# A minibinder against a pentapeptide repeat-containing protein

The target, a pentapeptide repeat-containing protein from Pseudomonadota, has this sequence: MMRVHIFLTCLYVSSLTLLSSGQTAAHQWDTPVPHLAERMQLVKTGNCPNCTLSDADLSYKELAGTTLTGADLRQANFMRTGLKNAILIGADVRSANFTWADLHGTDFTDANLYGASLSGSRNLSQAIFCRTVMPDGTVSNLHC

The 68-residue binder starts as: RFARFLRFTPRNARRFIRFAERRLRRRARRRGGFDASVREARRLFRRQARGIRSRDDMQLYAAIIDSA

Here is the predicted structure of the unmutated complex.
């Protein structure tokens, strides 16, 4: 804890010290990653229930078997992401991008996919749809 | 120094990956090579490195490394 805190402080102090005014060069580094803590939790543990990840760029990731139950994933980018057997039960994935994602066994039970893109997604016939709002707004109970 | 934080390019991503691996190796040496959190950070990094596609990704993984 203390060593990590000192190191992070050193990085940010260096940026702040270099810019004293905080107006010109600090702009490149003082823009934080959106939802950094939740993205760290997802990547480190694979378990991010009820996480706030709206607008997150999760493209090109290996997220097989992860748990995103109840997560806010509106407009999230999952392009080319592996989601095999991922659990998105009750997740809000409205307008999310699953273009070319691997959806084998992905559990969309109670999920909201309204406006989402499934273009070119792989193994879509192996995804689970139960009480799922589909991209066109209809409700699928195919796998209930 | 700030060149390490420039926008994403494949070259900068490769430089970031090498820099991150060296930092994790140094931390492992300081901790006797058996620190579970450092081993886990190295495993996560190797699994996800091909998916580093943005400056945001580089910042995320820098934060993960620093938390180990």
């Amino acid at each position: 804890m203390m060593r990590v805190h000192i190191f992070l402080t050193c990085l940010y102090v260096s940026s702040l010290t270099l810019l004293s005014s905080g107006q010109t060069a600090a702009h490149q580094w003082d823009t934080p990653v959106p939802h950094l803590a939740e993205r760290m939790q997802l990547v480190k543990t694979g378990n991010c229930p009820n996480c706030t990840l709206s607008d997150a760029d999760l493209s090109y990731k290996e997220l097989a078997g992860t748990t995103l139950t109840g997560a806010d994933l509106r407009q999230a980018n999952f392009m080319r992401t592996g989601l095999k057997n991922a659990i998105l039960i009750g997740a809000d994935v409205r307008s999310a991008n699953f273009t070319w994602a691997d959806l084998h066994g992905t559990d969309f039970t109670d999920a909201n996919l309204y406006g989402a893109s499934l273009s070119g997604s792989r193994n879509l016939s192996q995804a689970i749809f139960c009480r799922t709002v589909m991209p066109d707004g209809t409700v699928s109970n195919l796998h209930c | 120094r700030f060149a390490r934080f420039l926008r994403f390019t494949p070259r900068n991503a490769r430089r970031f990956i090498r820099f991150a691996e060296r930092r994790l190796r140094r931390r492992a040496r300081r901790r006797g090579g058996f620190d579970a959190s450092v081993r886990e950070a190295r495993r996560l990094f190797r699994r996800q490195a091909r998916g580093i596609r943005s400056r945001d990704d580089m910042q995320l993984y820098a934060a993960i490394i620093d938390s180990a």

The site combines a largely hydrophobic helical face (target Leu36, Met40 and Val43, flanked by Arg39 and Lys44), a loop running from target Tyr60 to Glu62, and a patch around target Trp29 and Val33. The binder lays its third helix along the face, while its second helix and the following turn meet the loop. All structures here are computed, as is every verdict on whether a change helps, harms or preserves binding; nothing is measured.

## The turn and the helical face

The first mutant combines R23M, R27V, G51T and S67Q, and its predicted affinity is lower than the starting design's. Binder Arg23 and Arg27 have no stable contacts to lose, but Gly51 hydrogen-bonds through its backbone to target Lys61, and Ser67 bonds to target Lys44. A branched threonine may fit poorly in the turn, although the mutant cannot be placed reliably enough to tell.

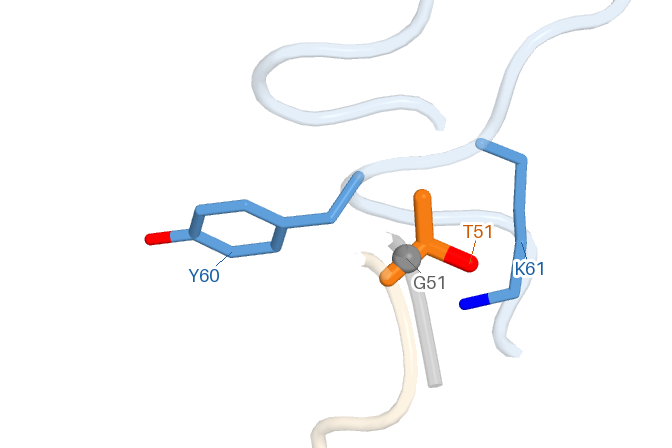
G51T beside target Tyr60 and Lys61, with the old side chain gray, the new one orange and target residues blue. Throughout, dashed lines are the polar contacts of just the one model drawn; the text goes by what most predictions agree on, which may be fewer bonds.

F2L, R53L and A63G together come out far behind in the prediction. In the starting design, binder Phe2 grazes target Ser15, Arg53 rests against target Tyr60, and Ala63 against target Leu36 and Met40. Glycine removes that last side chain and tends to loosen a helix, a plausible cost, but the mutant has no trustworthy pose. The starting design stays.

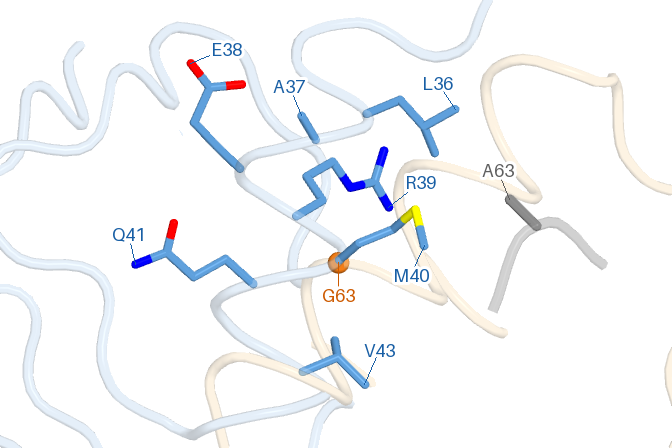
A63G, laid onto the earlier pose, near target Leu36, Arg39 and Met40.

## Around target Val43 and Lys44

A mutant carrying A3P, L6S, E40Q and L44A ranks better and becomes the best design so far. The pose shifts. Binder Leu44 lay against target Val43 and Lys44, whereas Ala44 keeps only the lysine, and binder Tyr61 also loses its packing on that valine. Gln40 settles against target Lys44, which Glu40 only brushed. Pro3 skims target Trp29, and position 6 has no lasting contact before or after. The smaller alanine may let the helices seat differently, but the credit belongs to the group.

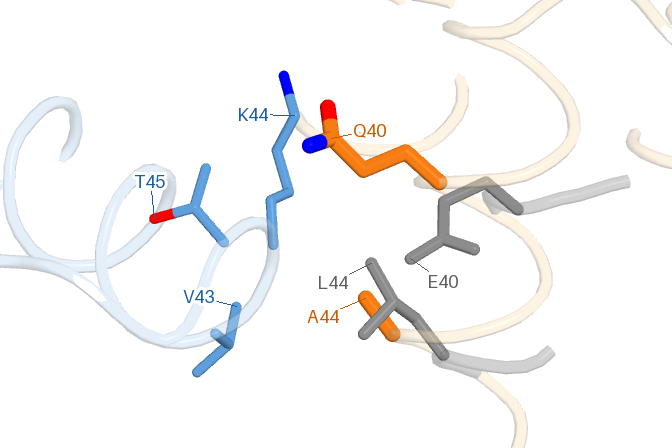
L44A and E40Q beside target Val43, Lys44 and Thr45.

R31Y alone is disfavored by the calculation and is dropped. Neither arginine nor tyrosine at this position in the first helix holds a contact with the target. Binder Ala44 and Tyr61 even gain packing on target Val43, so the contacts do not explain the loss.

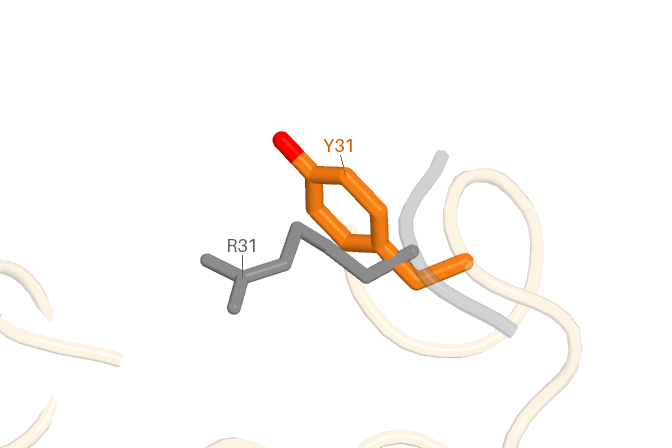
R31Y, with the old binder laid onto the new pose and no target residue close enough to draw.

Y61M, also alone, is predicted to improve binding greatly and joins the best design so far. Binder Tyr61 only grazes target Val43 and Lys61, and Met61 only grazes the valine. The gains appear elsewhere: binder Ala44 packs on target Val43, Arg55 meets target Gln28, and Ser67 hydrogen-bonds to target Lys44. A slim, flexible methionine probably lets its neighbors settle where the rigid ring did not.

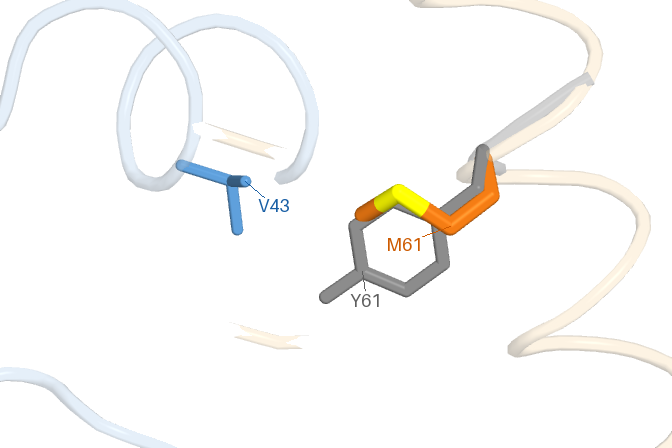
Y61M near target Val43, with the old binder laid onto the new pose.

## The target loop around Lys61 and Glu62

With R4G, Q40N, R47L and G51R, predicted affinity is much lower, and the mutant is set aside. Binder Arg47 hydrogen-bonds to the backbone of target Glu62 and Ala64; leucine still touches the glutamate but cannot supply those bonds. The shorter Asn40 loses its bond to the backbone of target Lys44, while position 4 has no stable contact either way. Arg51 gives up the backbone bond to target Lys61 for packing along the loop and a salt bridge with target Glu62, and binder Asp57 loses its salt bridge to target Arg39. The new contacts seem poor compensation.

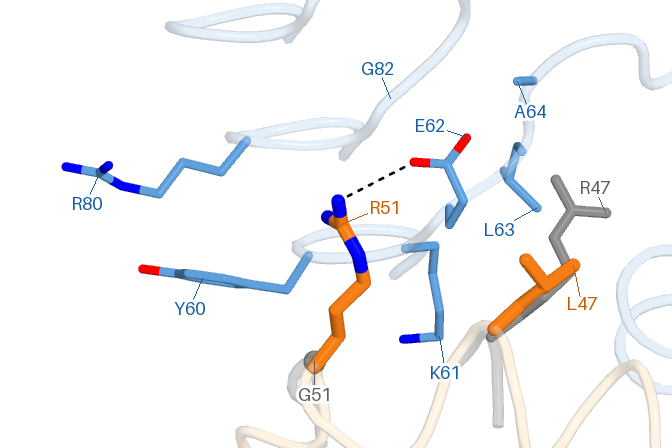
G51R and R47L beside target Tyr60, Lys61, Glu62 and Ala64.

The combination of R4H, A44L, Q48L and G51F ranks far worse and is not kept. Its placement is uncertain, so only the old contacts can guide us. Binder Arg4 has no steady partner, Ala44 sits on target Val43, and Gln48 and Gly51 bond to the target loop. Leu48 has no side-chain donor for the backbone of target Glu62, and the added bulk at 44 and 51 may crowd the interface.

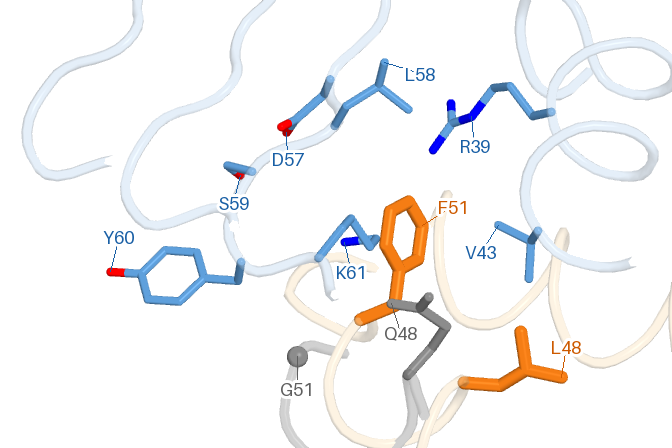
Q48L and G51F, laid onto the earlier pose, near target Val43, Tyr60 and Lys61.

R31Y, tried on the design containing Met61, comes out far behind in the prediction and is discarded. Position 31 again makes no stable contact. This time binder Arg47 trades its bonds to target Glu62 and Ala64 for one to the backbone of target Val43, Gln48 gains packing on that valine, and Gln40 loses its bond to target Lys44. The effect is presumably indirect.

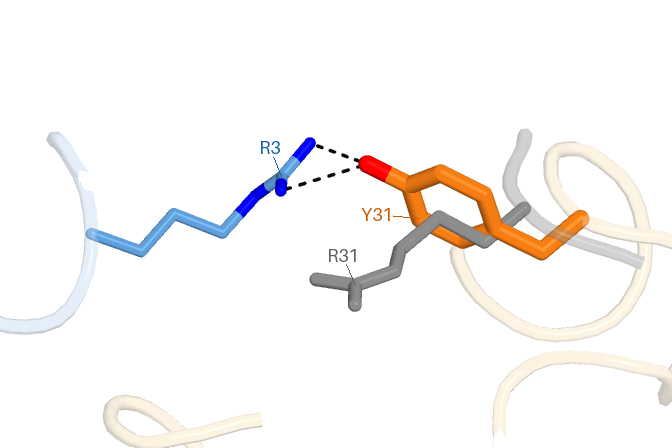
R31Y near target Arg3, with the old binder laid onto the new pose.

## The periphery and the third helix

The calculation disfavors F2M, I17D and E21D together, leaving the best design so far unchanged. None of these positions engages the target before or after, and binder Gln48 gains packing on target Val43. The contacts offer no explanation, though aspartate is a poor helix former and might unsettle the first helix.

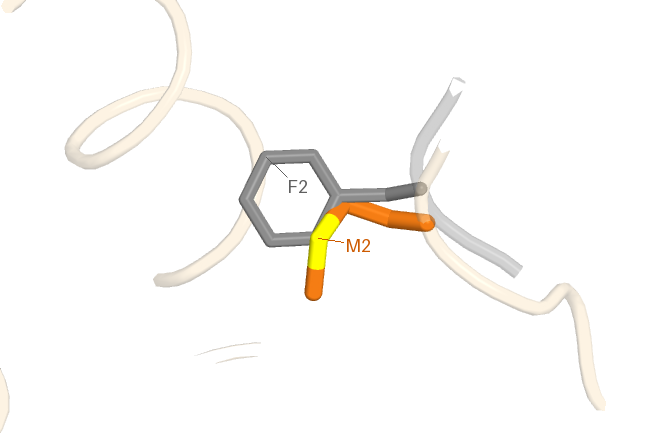
F2M, with no target residue close enough to draw.

S6N, G51D, L60Q and A63I are predicted to impair binding severely and are left behind. Binder Ser6 only brushes target Ala25 and Gln28, but Gly51 bonds to the loop, Leu60 lies on target Arg39 and Met40, and Ala63 on target Leu36 and Met40. A polar glutamine and a branched isoleucine may suit this close hydrophobic contact poorly. No reliable pose emerges to test that idea.

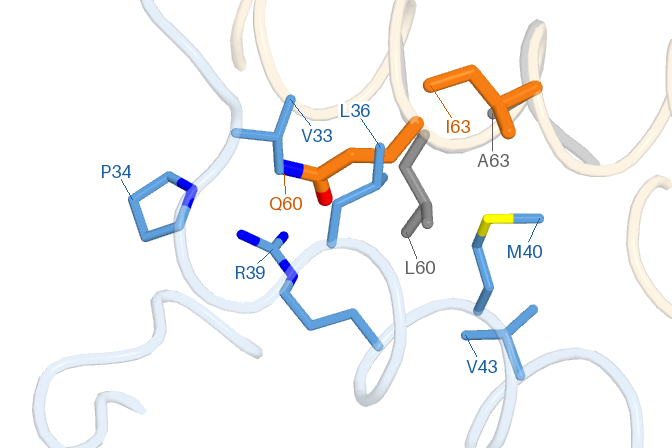
L60Q and A63I, laid onto the earlier pose, facing target Leu36, Arg39 and Met40.

A mutant with F8Y, R27L and A36P comes out ahead in the prediction and becomes the best design so far. None of the three positions has a lasting target contact in either form, so contacts cannot account for the gain. Proline near the beginning of the second helix could help define its start, but no mutant separates that from the other changes.

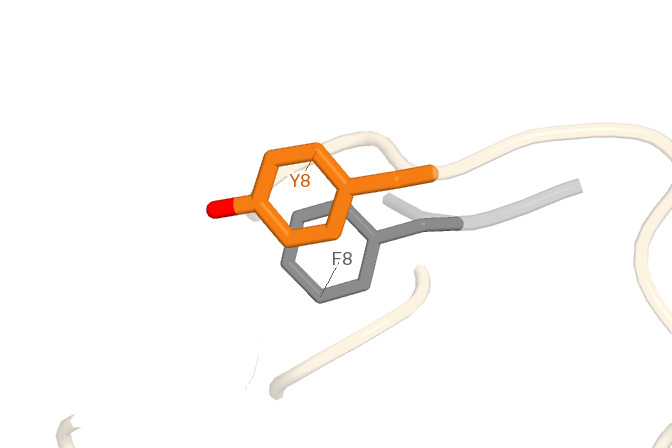
F8Y, with no target residue near enough to be shown.

F16V, Q40K, A63M and S67Q rank far worse together and are rejected. Binder Met63 reaches target Leu36 as well as Met40, and Gln67 preserves the bond to target Lys44. However, Val16 loses a light touch on target Trp29, and Lys40 abandons the glutamine's contacts with target Lys44, perhaps through repulsion between like charges. Binder Arg47 also loses its bond to target Ala64 and Gln48 lets go of target Glu62, despite new packing from binder Ala44, Arg47 and Arg50.

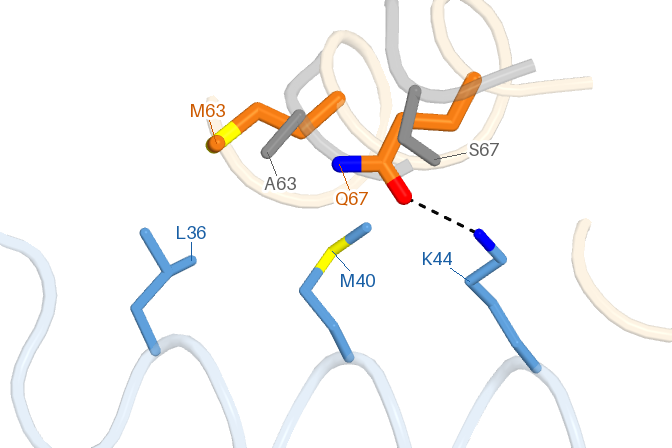
A63M and S67Q beside target Leu36, Met40 and Lys44.

## The Trp29 patch and the turn

Predicted affinity is far lower with R4Q, F16R and R47L, so none is carried forward. In the best design so far, binder Arg4 lies against target Trp29 and forms a salt bridge with target Asp30. Neutral Gln4 merely grazes the ring, and Arg16 loses the phenylalanine's slight contact with it. Leu47 again forfeits the backbone bonds to the target loop, and binder Gly51 loses its bond too. Both patches appear weakened.

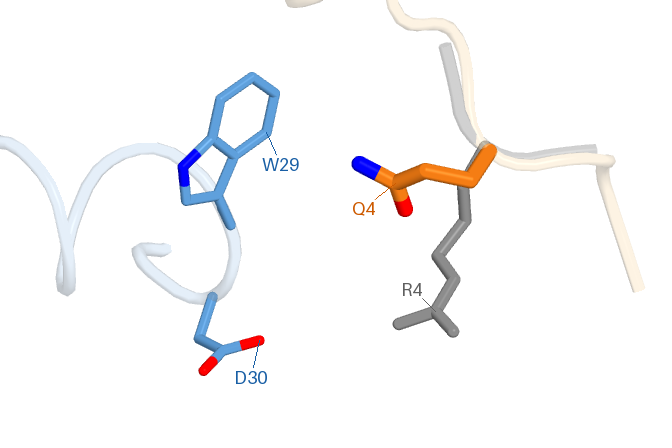
R4Q beside target Trp29 and Asp30.

E21D, D35N and R50D leave predicted affinity about the same, and the best design so far stands. None of these positions holds a target contact before or after. Even the charge reversal at binder position 50 seems tolerated, although its neighbor Gly51 bonds to the target.

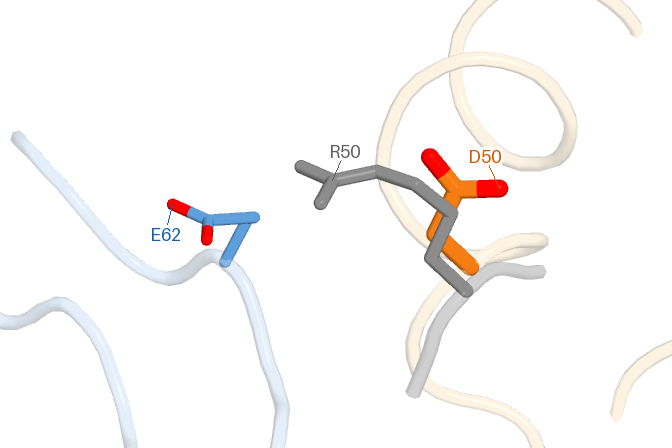
R50D near target Glu62.

F5Y, G51S and R55N are strongly disfavored by the calculation and are not adopted. Binder Tyr5 skims target Trp29 as phenylalanine does. Ser51 keeps the backbone bond to target Lys61, packs against it and adds a bond to the backbone of target Tyr60. The short Asn55 only brushes target Gln28 and Trp29, whereas Arg55 packs on the glutamine. That loss, or strain in the turn, may outweigh the extra bond.

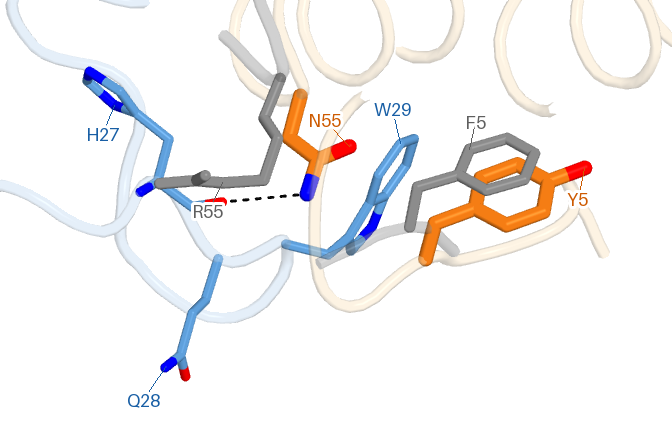
R55N and F5Y near target His27, Gln28 and Trp29.

The mutant with R4Q, R55F, L60F and S67G is predicted to bind much more weakly and is not retained. Binder Gln4 keeps target Trp29 but loses the salt bridge, Phe55 still meets target Gln28, and Gly67 cannot make serine's bond to target Lys44. Phe60 spreads onto target Leu36 and Val43, possibly displacing its neighbors: binder Ile64 leaves that valine and Gly51 loses its bond. Binder Asp56 leaves target Val33 and pairs with target Arg39, close to the like charge of target Asp57.

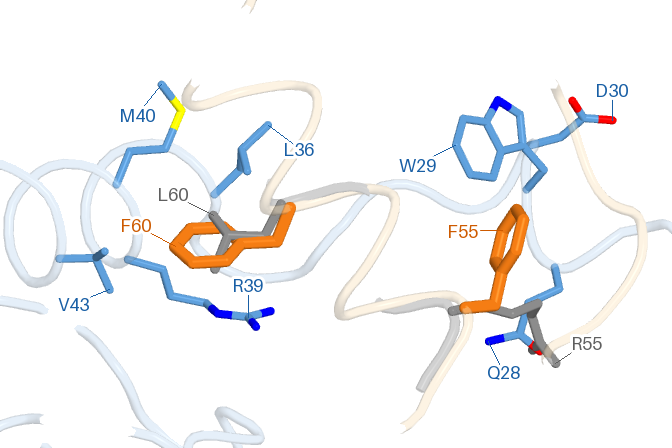
L60F and R55F with target Gln28, Trp29, Leu36, Arg39, Met40 and Val43.

## What the target wants from a binder

The best design overall carries A3P, L6S, F8Y, R27L, A36P, E40Q, L44A and Y61M. It ranks far better than the start, with a confidently predicted interface: RFPRFSRYTPRNARRFIRFAERRLRRLARRRGGFDPSVRQARRAFRRQARGIRSRDDMQLMAAIIDSA

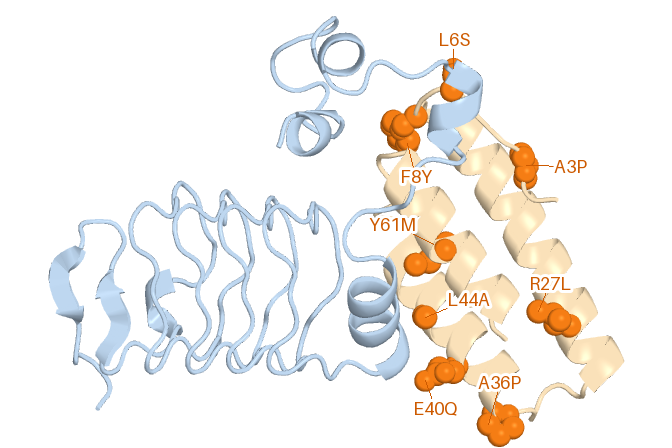
The final complex, with the target pale blue, the binder pale orange and side chains that differ from the start as orange spheres.

On the target's helical face, the predictions favor modest hydrophobic side chains: binder Leu60, Ala63, Ile64 and Ala44 cover target Arg39, Met40, Val43 and Lys44. Methionine is preferred to tyrosine at binder position 61, the only gain traced to a single change. Neutral, polar Gln40 and Ser67 hydrogen-bond to target Lys44.

Along the target loop, they favor long hydrogen-bond donors, binder Arg47 and Gln48, reaching the exposed backbone, with glycine at 51 in the turn. Binder Arg53 rests on target Tyr60, and Asp57 pairs with target Lys61. At the other patch, binder Arg4 suits both target Trp29 and Asp30, Arg55 meets target Gln28, and Asp56, Met58 and Gln59 complete the cover of target Trp29 and Val33.

The predictions argue against tyrosine at binder position 31, replacing Gly51, removing the donors at 47 and 48 or the charge at 4, and altering the size or polarity of positions 60 and 63. Apart from R31Y, these warnings come from combined changes, so the blame on any one is tentative. Extra contacts alone are a poor guide here, since several mutants gain them and still rank worse.